The target is a BrnT family toxin from Cyanophyceae.

Target sequence: MGIKFNGFDWNQGNEQKCQKHGLIKSEIEAFFLGKLWVAPDVKHSDLEDRYLAVGRSSNGRPMFVAFTLRNYQGEILIRPISARYMHEREVTKYEEAFTKNED

Starting minibinder: QEFEMELFFFILLLLEEAEKDVEKFSPKNKEKFANFLVESYAFAKKFLEENKDKLSEKQKKMVEEALEKIKEFMKKHLPEFYEKYLQ

Computed backbone of the complex, before any changes:
């Protein structure tokens, strides 16, 4: 489940939002170059189609990135909207599922 | 295959979150979510079939749970799409 794109659409607004939780632009860009799972972000897709990408950071941690696609003169750009690592309660829930079943 | 197991876990999380709000989705957003779930169901079935000899019983159960929860969600909340695509 990859995404075909030609680059990224960054400006001051989304840079601030995306780096709010400790991720920097280069980590977010590297995330989109790896294996991804992409879902529609239906809570926020009324005016513009938005997506939720799930994958791993370069250090192997699971990440979520909300994004949209922009078309500028035939160039398809990823516009990240927000980015975060998986929350601890999500990690704990994930680990409990695997730990319970390893026995 | 560990990445794919994380995807199935995230599908379960997305369903849990969507359960809270799905009745408020616009008709267009219900259709988008249903299409996503149909594609996810097909992917999970193919993944299970292609990897059955490589998966632990725990991993098989997680993929099977994802399949079951997708169907249950669509049957309960998106019945017109369940009938069309997954029945």
């Amino acid at each position: 489940m990859g995404i075909k794109f030609n680059g990224f659409d960054w400006n001051q607004g989304n840079e601030q939002k995306c780096q709010k939780h400790g991720l920097i632009k280069s980590e977010i860009e590297a995330f989109f170059l790896g294996k991804l799972w992409v879902a529609p972000d239906v809570k926020h897709s009324d005016l513009e189609d938005r997506y939720l990408a799930v994958g791993r950071s370069s250090n192997g941690r699971p990440m979520f990135v909300a994004f949209t696609l922009r078309n500028y003169q035939g160039e398809i750009l990823i516009r990240p909207i927000s980015a975060r690592y998986m929350h601890e309660r999500e990690v704990t829930k994930y680990e409990e599922a695997f730990t319970k079943n390893e026995d | 295959q560990e990445f794919e197991m994380e995807l199935f876990f995230f599908i379960l999380l997305l369903l849990e979150e969507a359960e809270k709000d799905v009745e408020k989705f616009s008709p267009k957003n219900k259709e988008k979510f249903a299409n996503f779930l149909v594609e996810s169901y097909a992917f999970a079935k193919k993944f299970l079939e292609e990897n059955k000899d490589k998966l632990s019983e725990k991993q098989k159960k997680m993929v099977e749970e994802a399949l079951e929860k997708i169907k249950e969600f669509m049957k309960k909340h998106l019945p017109e799409f369940y009938e069309k695509y997954l029945q």

Every structure and every change in binding described here came from a computer's assessment of predicted interfaces, and none was measured.

The first mutant was Glu17Trp, in the binder's first helix, where the glutamate only grazed the target's Lys43. Against the starting sequence, the swap was predicted to make a far better binder, and it became the working design. Trp17 packed against the target's Phe64, while the binder's Phe10 picked up target residues Ala39 and Leu52, though a few other contacts were lost. The large ring probably covered a hydrophobic patch that glutamate could not use.

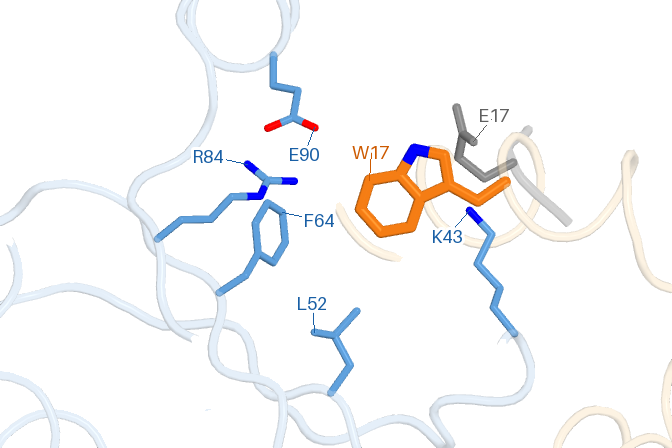
Glu17Trp near the target's Lys43, Leu52 and Phe64, with the old side chain gray, the new one orange and target residues blue. Each close-up shows one of several predicted models, with close polar atoms joined by dashes; the text follows the consensus of the predictions, so the two can differ.

Phe33Leu changed a residue in the second helix that rested on the target's Val42. Predicted binding showed a loss relative to the working design, so Phe33 stayed. Leucine hardly reached Val42, and the binder's Phe3 lost a backbone hydrogen bond to the target's Trp37. The smaller side chain seemed too short for the gap.

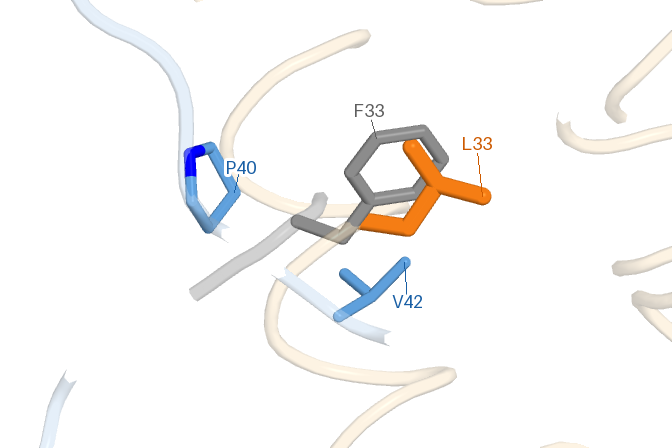
Phe33Leu beside the target's Pro40 and Val42.

Back in the first helix, Phe9Glu replaced a ring that lay against the target's Met86, Lys93, Tyr94 and Phe98. With this swap modelled, the working design remained by far the better binder. The pose shifted, and Glu9 merely brushed the target's Thr92. A charge was probably a poor fit for this largely greasy surface.

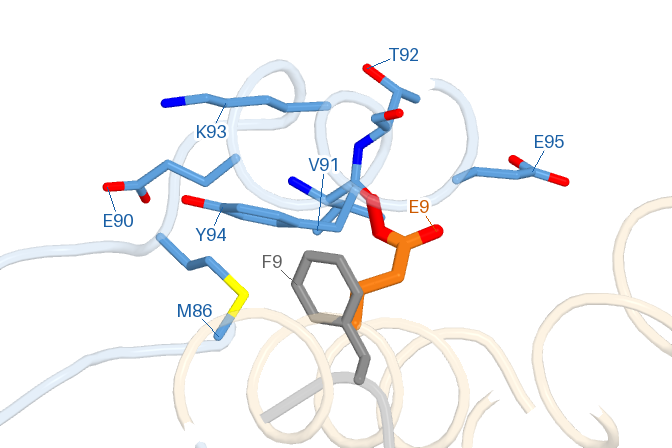
Phe9Glu with target residues including Met86, Thr92, Lys93 and Tyr94.

Phe9Leu replaced the same ring, with the same target neighbors. It was predicted to leave the binder better than the working design, and was carried forward. Leu9 still packed on the target's Tyr94 and Phe98, and the binder's Glu6 now reached Phe98 too. Alongside the glutamate result, this suggested that the site needed a nonpolar side chain, with a compact one fitting more comfortably.

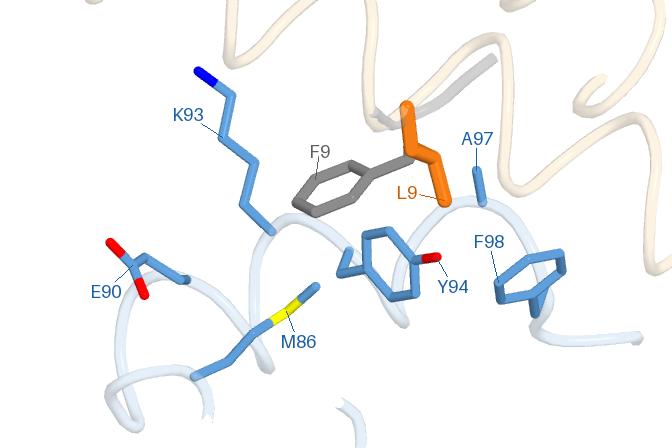
Phe9Leu among the target's Met86, Lys93, Tyr94 and Phe98.

One helical turn along, Leu13His altered a residue in only light contact with the target's Phe64, Lys93 and Tyr94. The computed result was a large loss in binding, and the swap was dropped. No reliable pose emerged, so there were no new contacts to read. A polar ring may have been hard to accommodate next to those aromatic residues.

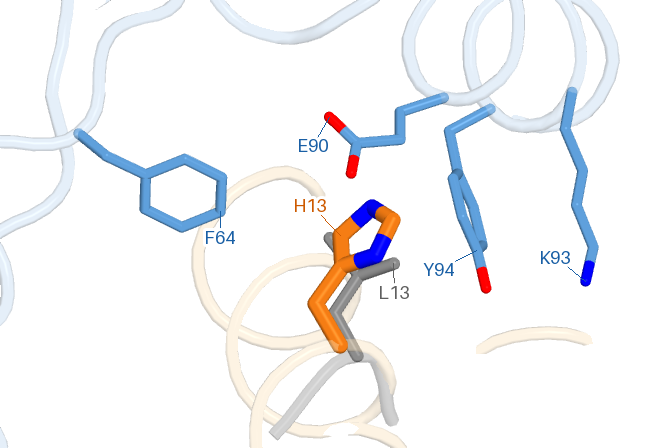
Leu13His near the target's Phe64, Glu90, Lys93 and Tyr94.

In the second helix, Lys32Arg replaced a lysine that packed on the target's Pro40 and formed a salt bridge with its Asp49. The mutant was predicted to outperform the working design, and took its place. Arg32 kept both interactions, packed against Asp49 and added a hydrogen bond to the backbone of the target's Arg50. Its broad guanidinium group could apparently serve several partners at once.

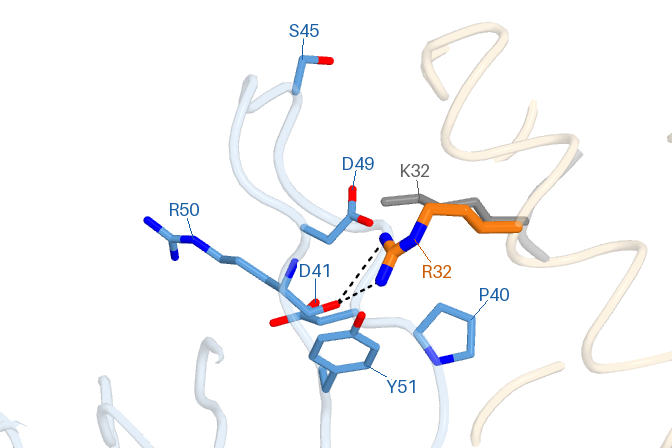
Lys32Arg with the target's Pro40, Asp49 and Arg50.

Phe3His came at the start of the first helix, where phenylalanine lay on the target's Lys35, Leu36 and Trp37 and made a backbone hydrogen bond to Trp37. Predicted binding was essentially unchanged from the working design, which kept Phe3. Histidine preserved those contacts and added a hydrogen bond to Trp37, so one flat ring seemed able to stand in for another.

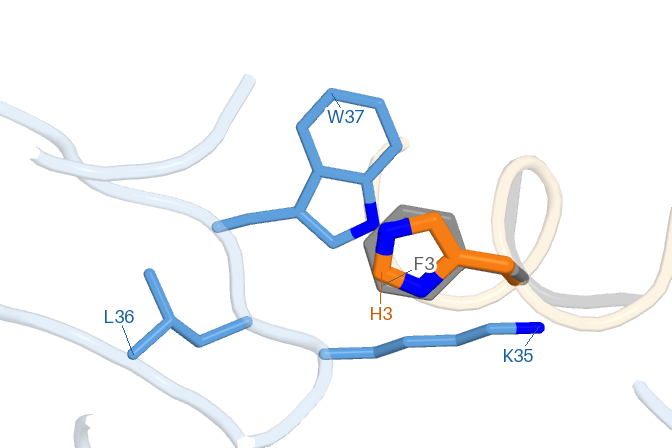
Phe3His against the target's Lys35, Leu36 and Trp37.

Phe10Ile changed a first-helix residue nestled among the target's Trp37, Val38, Ala39, Leu52, Val54 and Phe64. In the model, binding fell relative to the working design, and the swap was discarded. Ile10 held on to Val54 alone. Although just as hydrophobic, it probably lacked the breadth to span these strands.

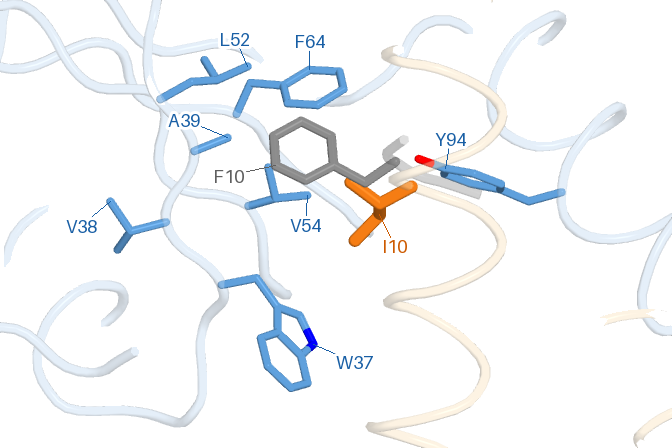
Phe10Ile with the target's Trp37, Ala39, Leu52, Val54 and Phe64.

Phe36Trp enlarged a second-helix ring that sat on the target's Ala39 and Pro40. The mutant was expected only to match the working design as a binder, and was not kept. Trp36 retained the packing and donated a hydrogen bond to the backbone of the target's Val38. That bond may have done little more than replace one to water.

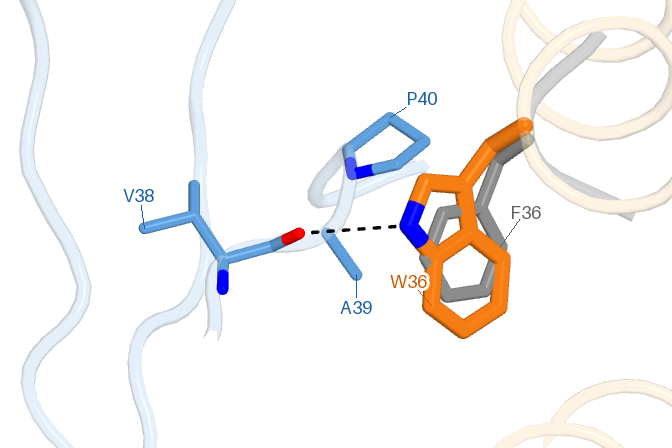
Phe36Trp beside the target's Val38, Ala39 and Pro40.

Ser56Gly removed a side chain from the loop before the binder's third helix, where it skimmed the target's Asn101. The swap was predicted to leave binding about the same, and Ser56 remained. Glycine made no lasting contact with the target, as might be expected so far out on the rim.

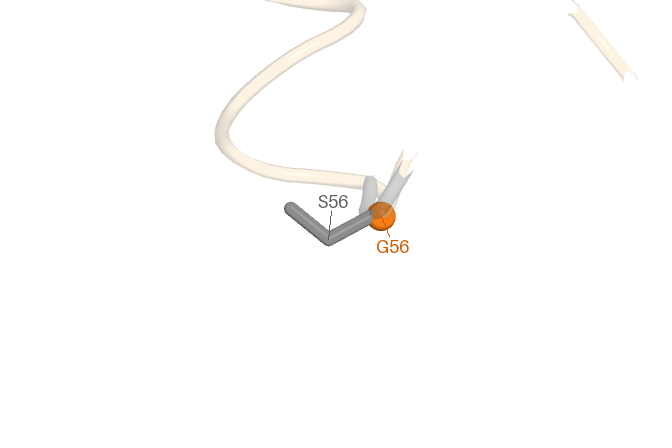
Ser56Gly, with the old binder laid onto the new pose and no target residue near enough to draw.

Phe3Val returned to the ring lying along the target's Lys35, Leu36 and Trp37. Here the computed binding was a loss against the working design, so the swap was set aside. Val3 kept Lys35, Trp37 and the backbone hydrogen bond but lost Leu36. A short, branched side chain likely covered less of this surface than a ring.

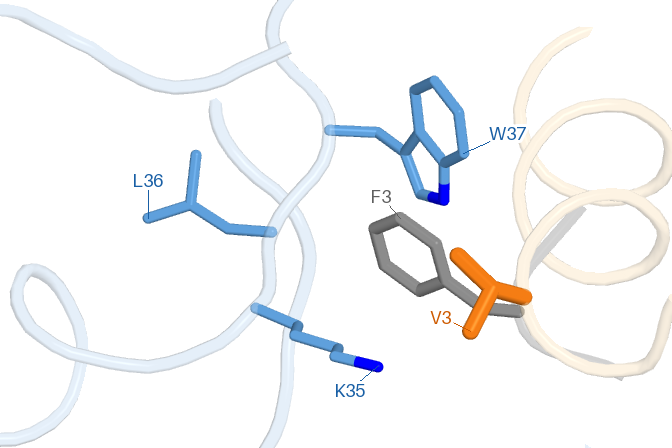
Phe3Val against the target's Lys35, Leu36 and Trp37.

Phe3Tyr added a hydroxyl to that same ring. The prediction had it matching the working design, which stayed as it was. Tyr3 kept the original contacts and hydrogen-bonded to the backbone of the target's Leu36. As with histidine, the ring seemed to matter more than the added polar bond.

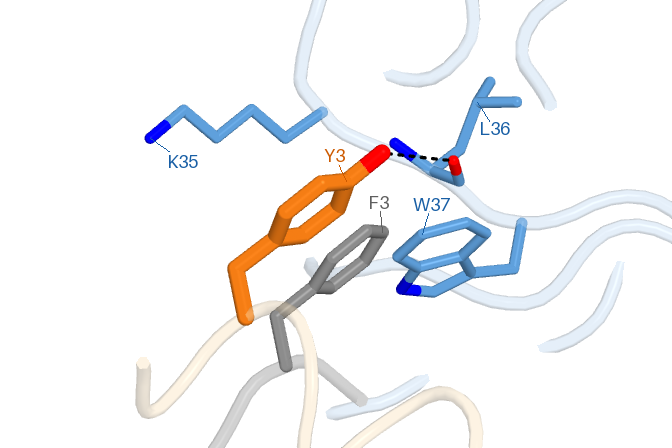
Phe3Tyr against the target's Lys35, Leu36 and Trp37.

Leu7Ile exchanged one isomer for another at a first-helix position packed against the target's Trp37. It was predicted to make a far poorer binder than the working design, and was dropped. Ile7 still touched Trp37, but the binder's Phe3 lost its backbone hydrogen bond there, and Phe10 lost the target's Val38. Branching close to the backbone may have disturbed how the helix sat, though the contacts did not fully explain so large a drop.

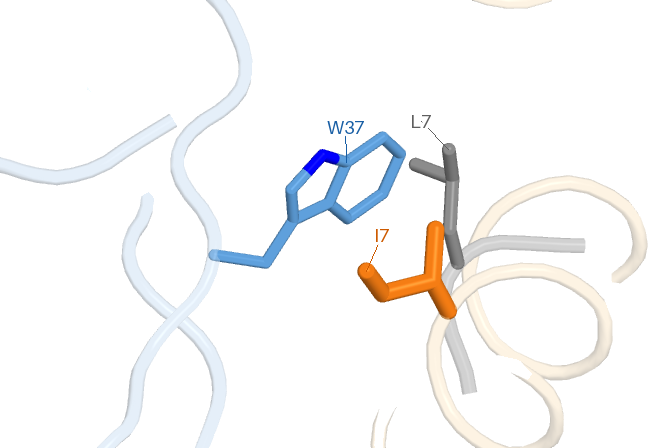
Leu7Ile beside the target's Trp37.

Next door, Glu6Leu replaced a glutamate that formed a salt bridge with the target's Arg56 and packed on its Tyr94 and Phe98. Modelled binding showed a gain over the working design, and the swap was adopted. Leu6 packed on the target's Val54 and Gly55 instead, while the binder's Leu9 reached target Met86 and Leu13 reached target Glu90. Nonpolar packing on the strand was apparently worth more than the salt bridge.

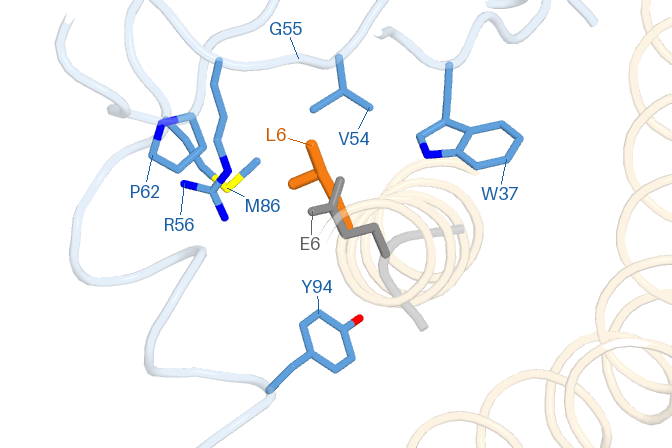
Glu6Leu with the target's Val54, Gly55, Arg56 and Tyr94.

Phe3His was then tried with Leu6 in place, the phenylalanine still lying on the target's Lys35, Leu36 and Trp37. The mutant was predicted to match the working design, and was not carried forward. His3 again kept the contacts and added a hydrogen bond to Trp37, which supported the idea that different rings could serve here.

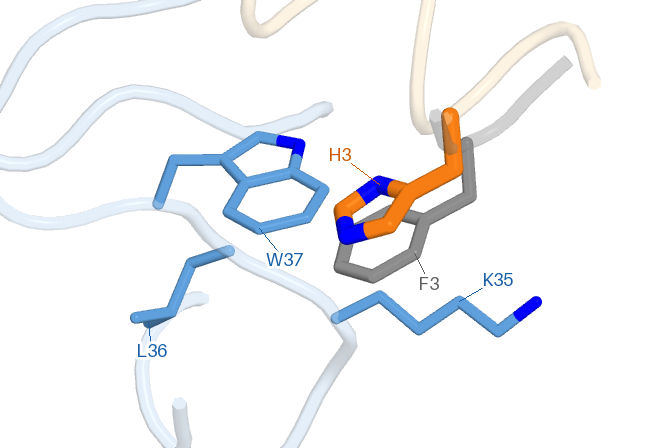
Phe3His in the Leu6 background, with the target's Lys35, Leu36 and Trp37.

In the third helix, Lys58Asn changed a residue that scarcely met the target's Thr99. Against the working design, it was expected to leave binding much as before, so Lys58 stayed. Asn58 touched the target's Glu96, and the binder's Glu65 gained polar contacts with target Lys93 and Tyr94, while Ser26 lost a hydrogen bond to target Asp46. These changes may have been minor or cancelled out.

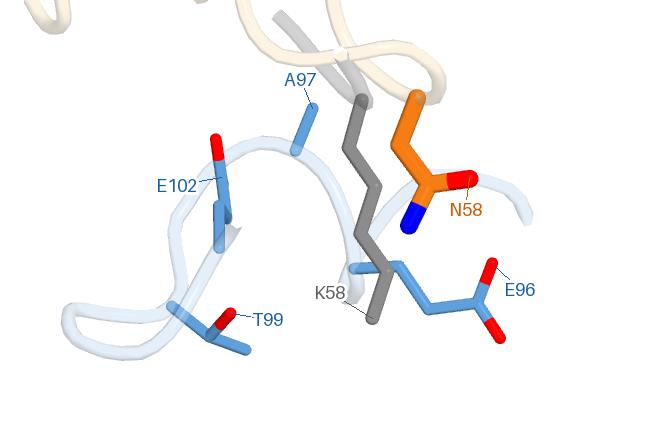
Lys58Asn near the target's Glu96 and Thr99.

Glu16Met replaced a first-helix glutamate paired with the target's Lys93. Computed binding came out level with the working design, and the swap was not taken up. Methionine found no steady partner on the target. The lost salt bridge had probably contributed little, as is common for charge pairs exposed to water.

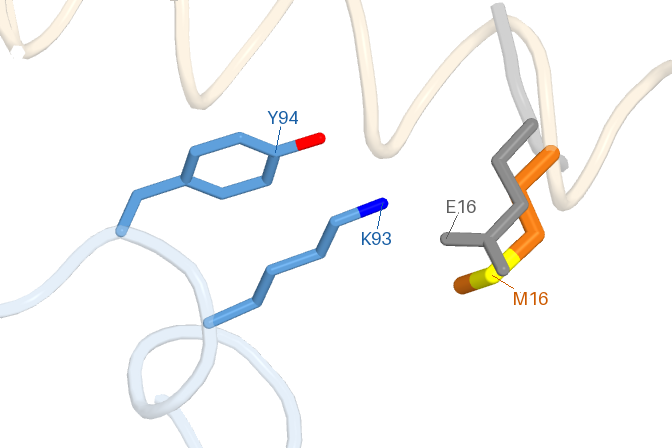
Glu16Met near the target's Lys93 and Tyr94.

Lys28Arg altered a second-helix lysine that formed a salt bridge with the target's Asp49. In the prediction, the two versions bound about equally well, and the working design kept its lysine. Arg28 made the same salt bridge but, unlike Arg32, found no extra partner, which may explain the tie.

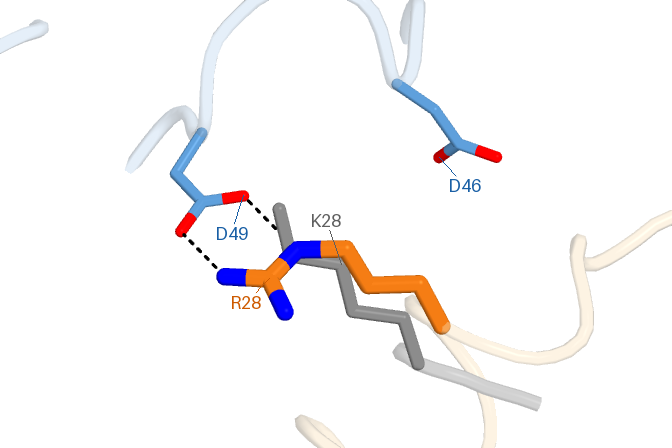
Lys28Arg with the target's Asp46 and Asp49.

Leu13Asp changed the first-helix leucine that by now packed on the target's Glu90 and Tyr94. It was predicted to leave the binder far poorer than the working design, and was rejected. Asp13 sat close to the like charge of Glu90, and the binder's Trp17 came off the target's Phe64. Repulsion probably contributed, but since histidine also fared badly, the broader lesson seemed to be that this position needed a nonpolar side chain.

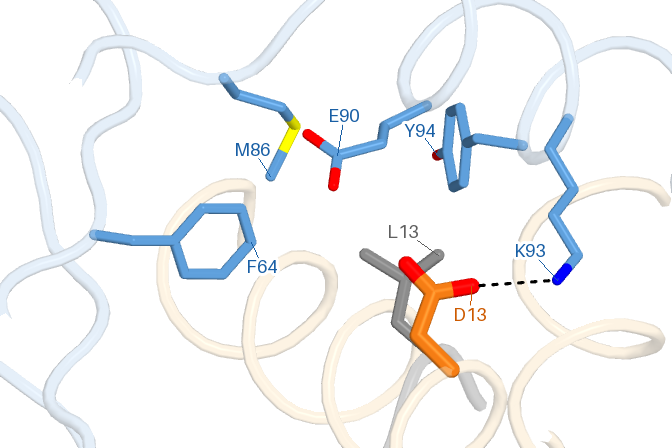
Leu13Asp with the target's Phe64, Glu90 and Tyr94.

The best design overall carried Glu6Leu, Phe9Leu, Glu17Trp and Lys32Arg. It was predicted to bind far better than the starting sequence, with a confidently modelled interface.

Final minibinder: QEFEMLLFLFILLLLEWAEKDVEKFSPKNKERFANFLVESYAFAKKFLEENKDKLSEKQKKMVEEALEKIKEFMKKHLPEFYEKYLQ

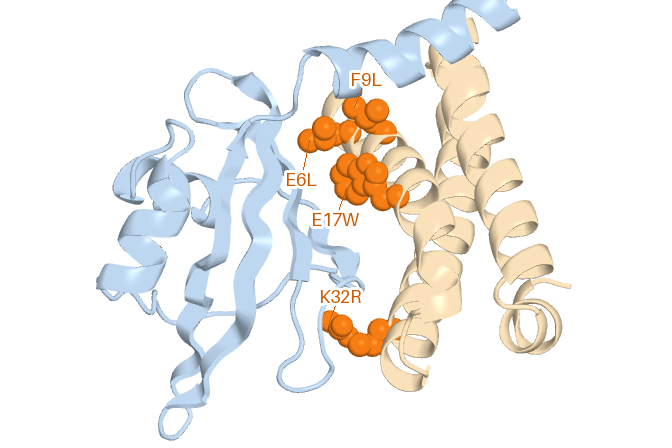
The final complex, with the target pale blue, the binder pale orange and side chains that differ from the start shown as orange spheres.

For this target, the predictions favored a hydrophobic face along the binder's first helix. On the target's strands, that meant a ring at binder position 3 over Lys35 to Trp37, leucine at 6 on Val54 and Gly55, leucine at 7 on Trp37, a broad phenylalanine at 10 and tryptophan at 17 on Phe64. Leucines at 9 and 13 suited the surface around the target's Tyr94. In the binder's second helix, the predictions favored phenylalanine at 33 on the target's Val42, and arginine at 32 reaching its Asp49 and the backbone of Arg50.

The swaps to avoid, by the same predictions, were a negative charge at binder position 9, polar or charged residues at 13, isoleucine at 7, and smaller aliphatic replacements for the rings at 3, 10 and 33. Added hydrogen bonds at 3 and 36, and the changes tried at 16, 28, 56 and 58, made little difference to computed binding.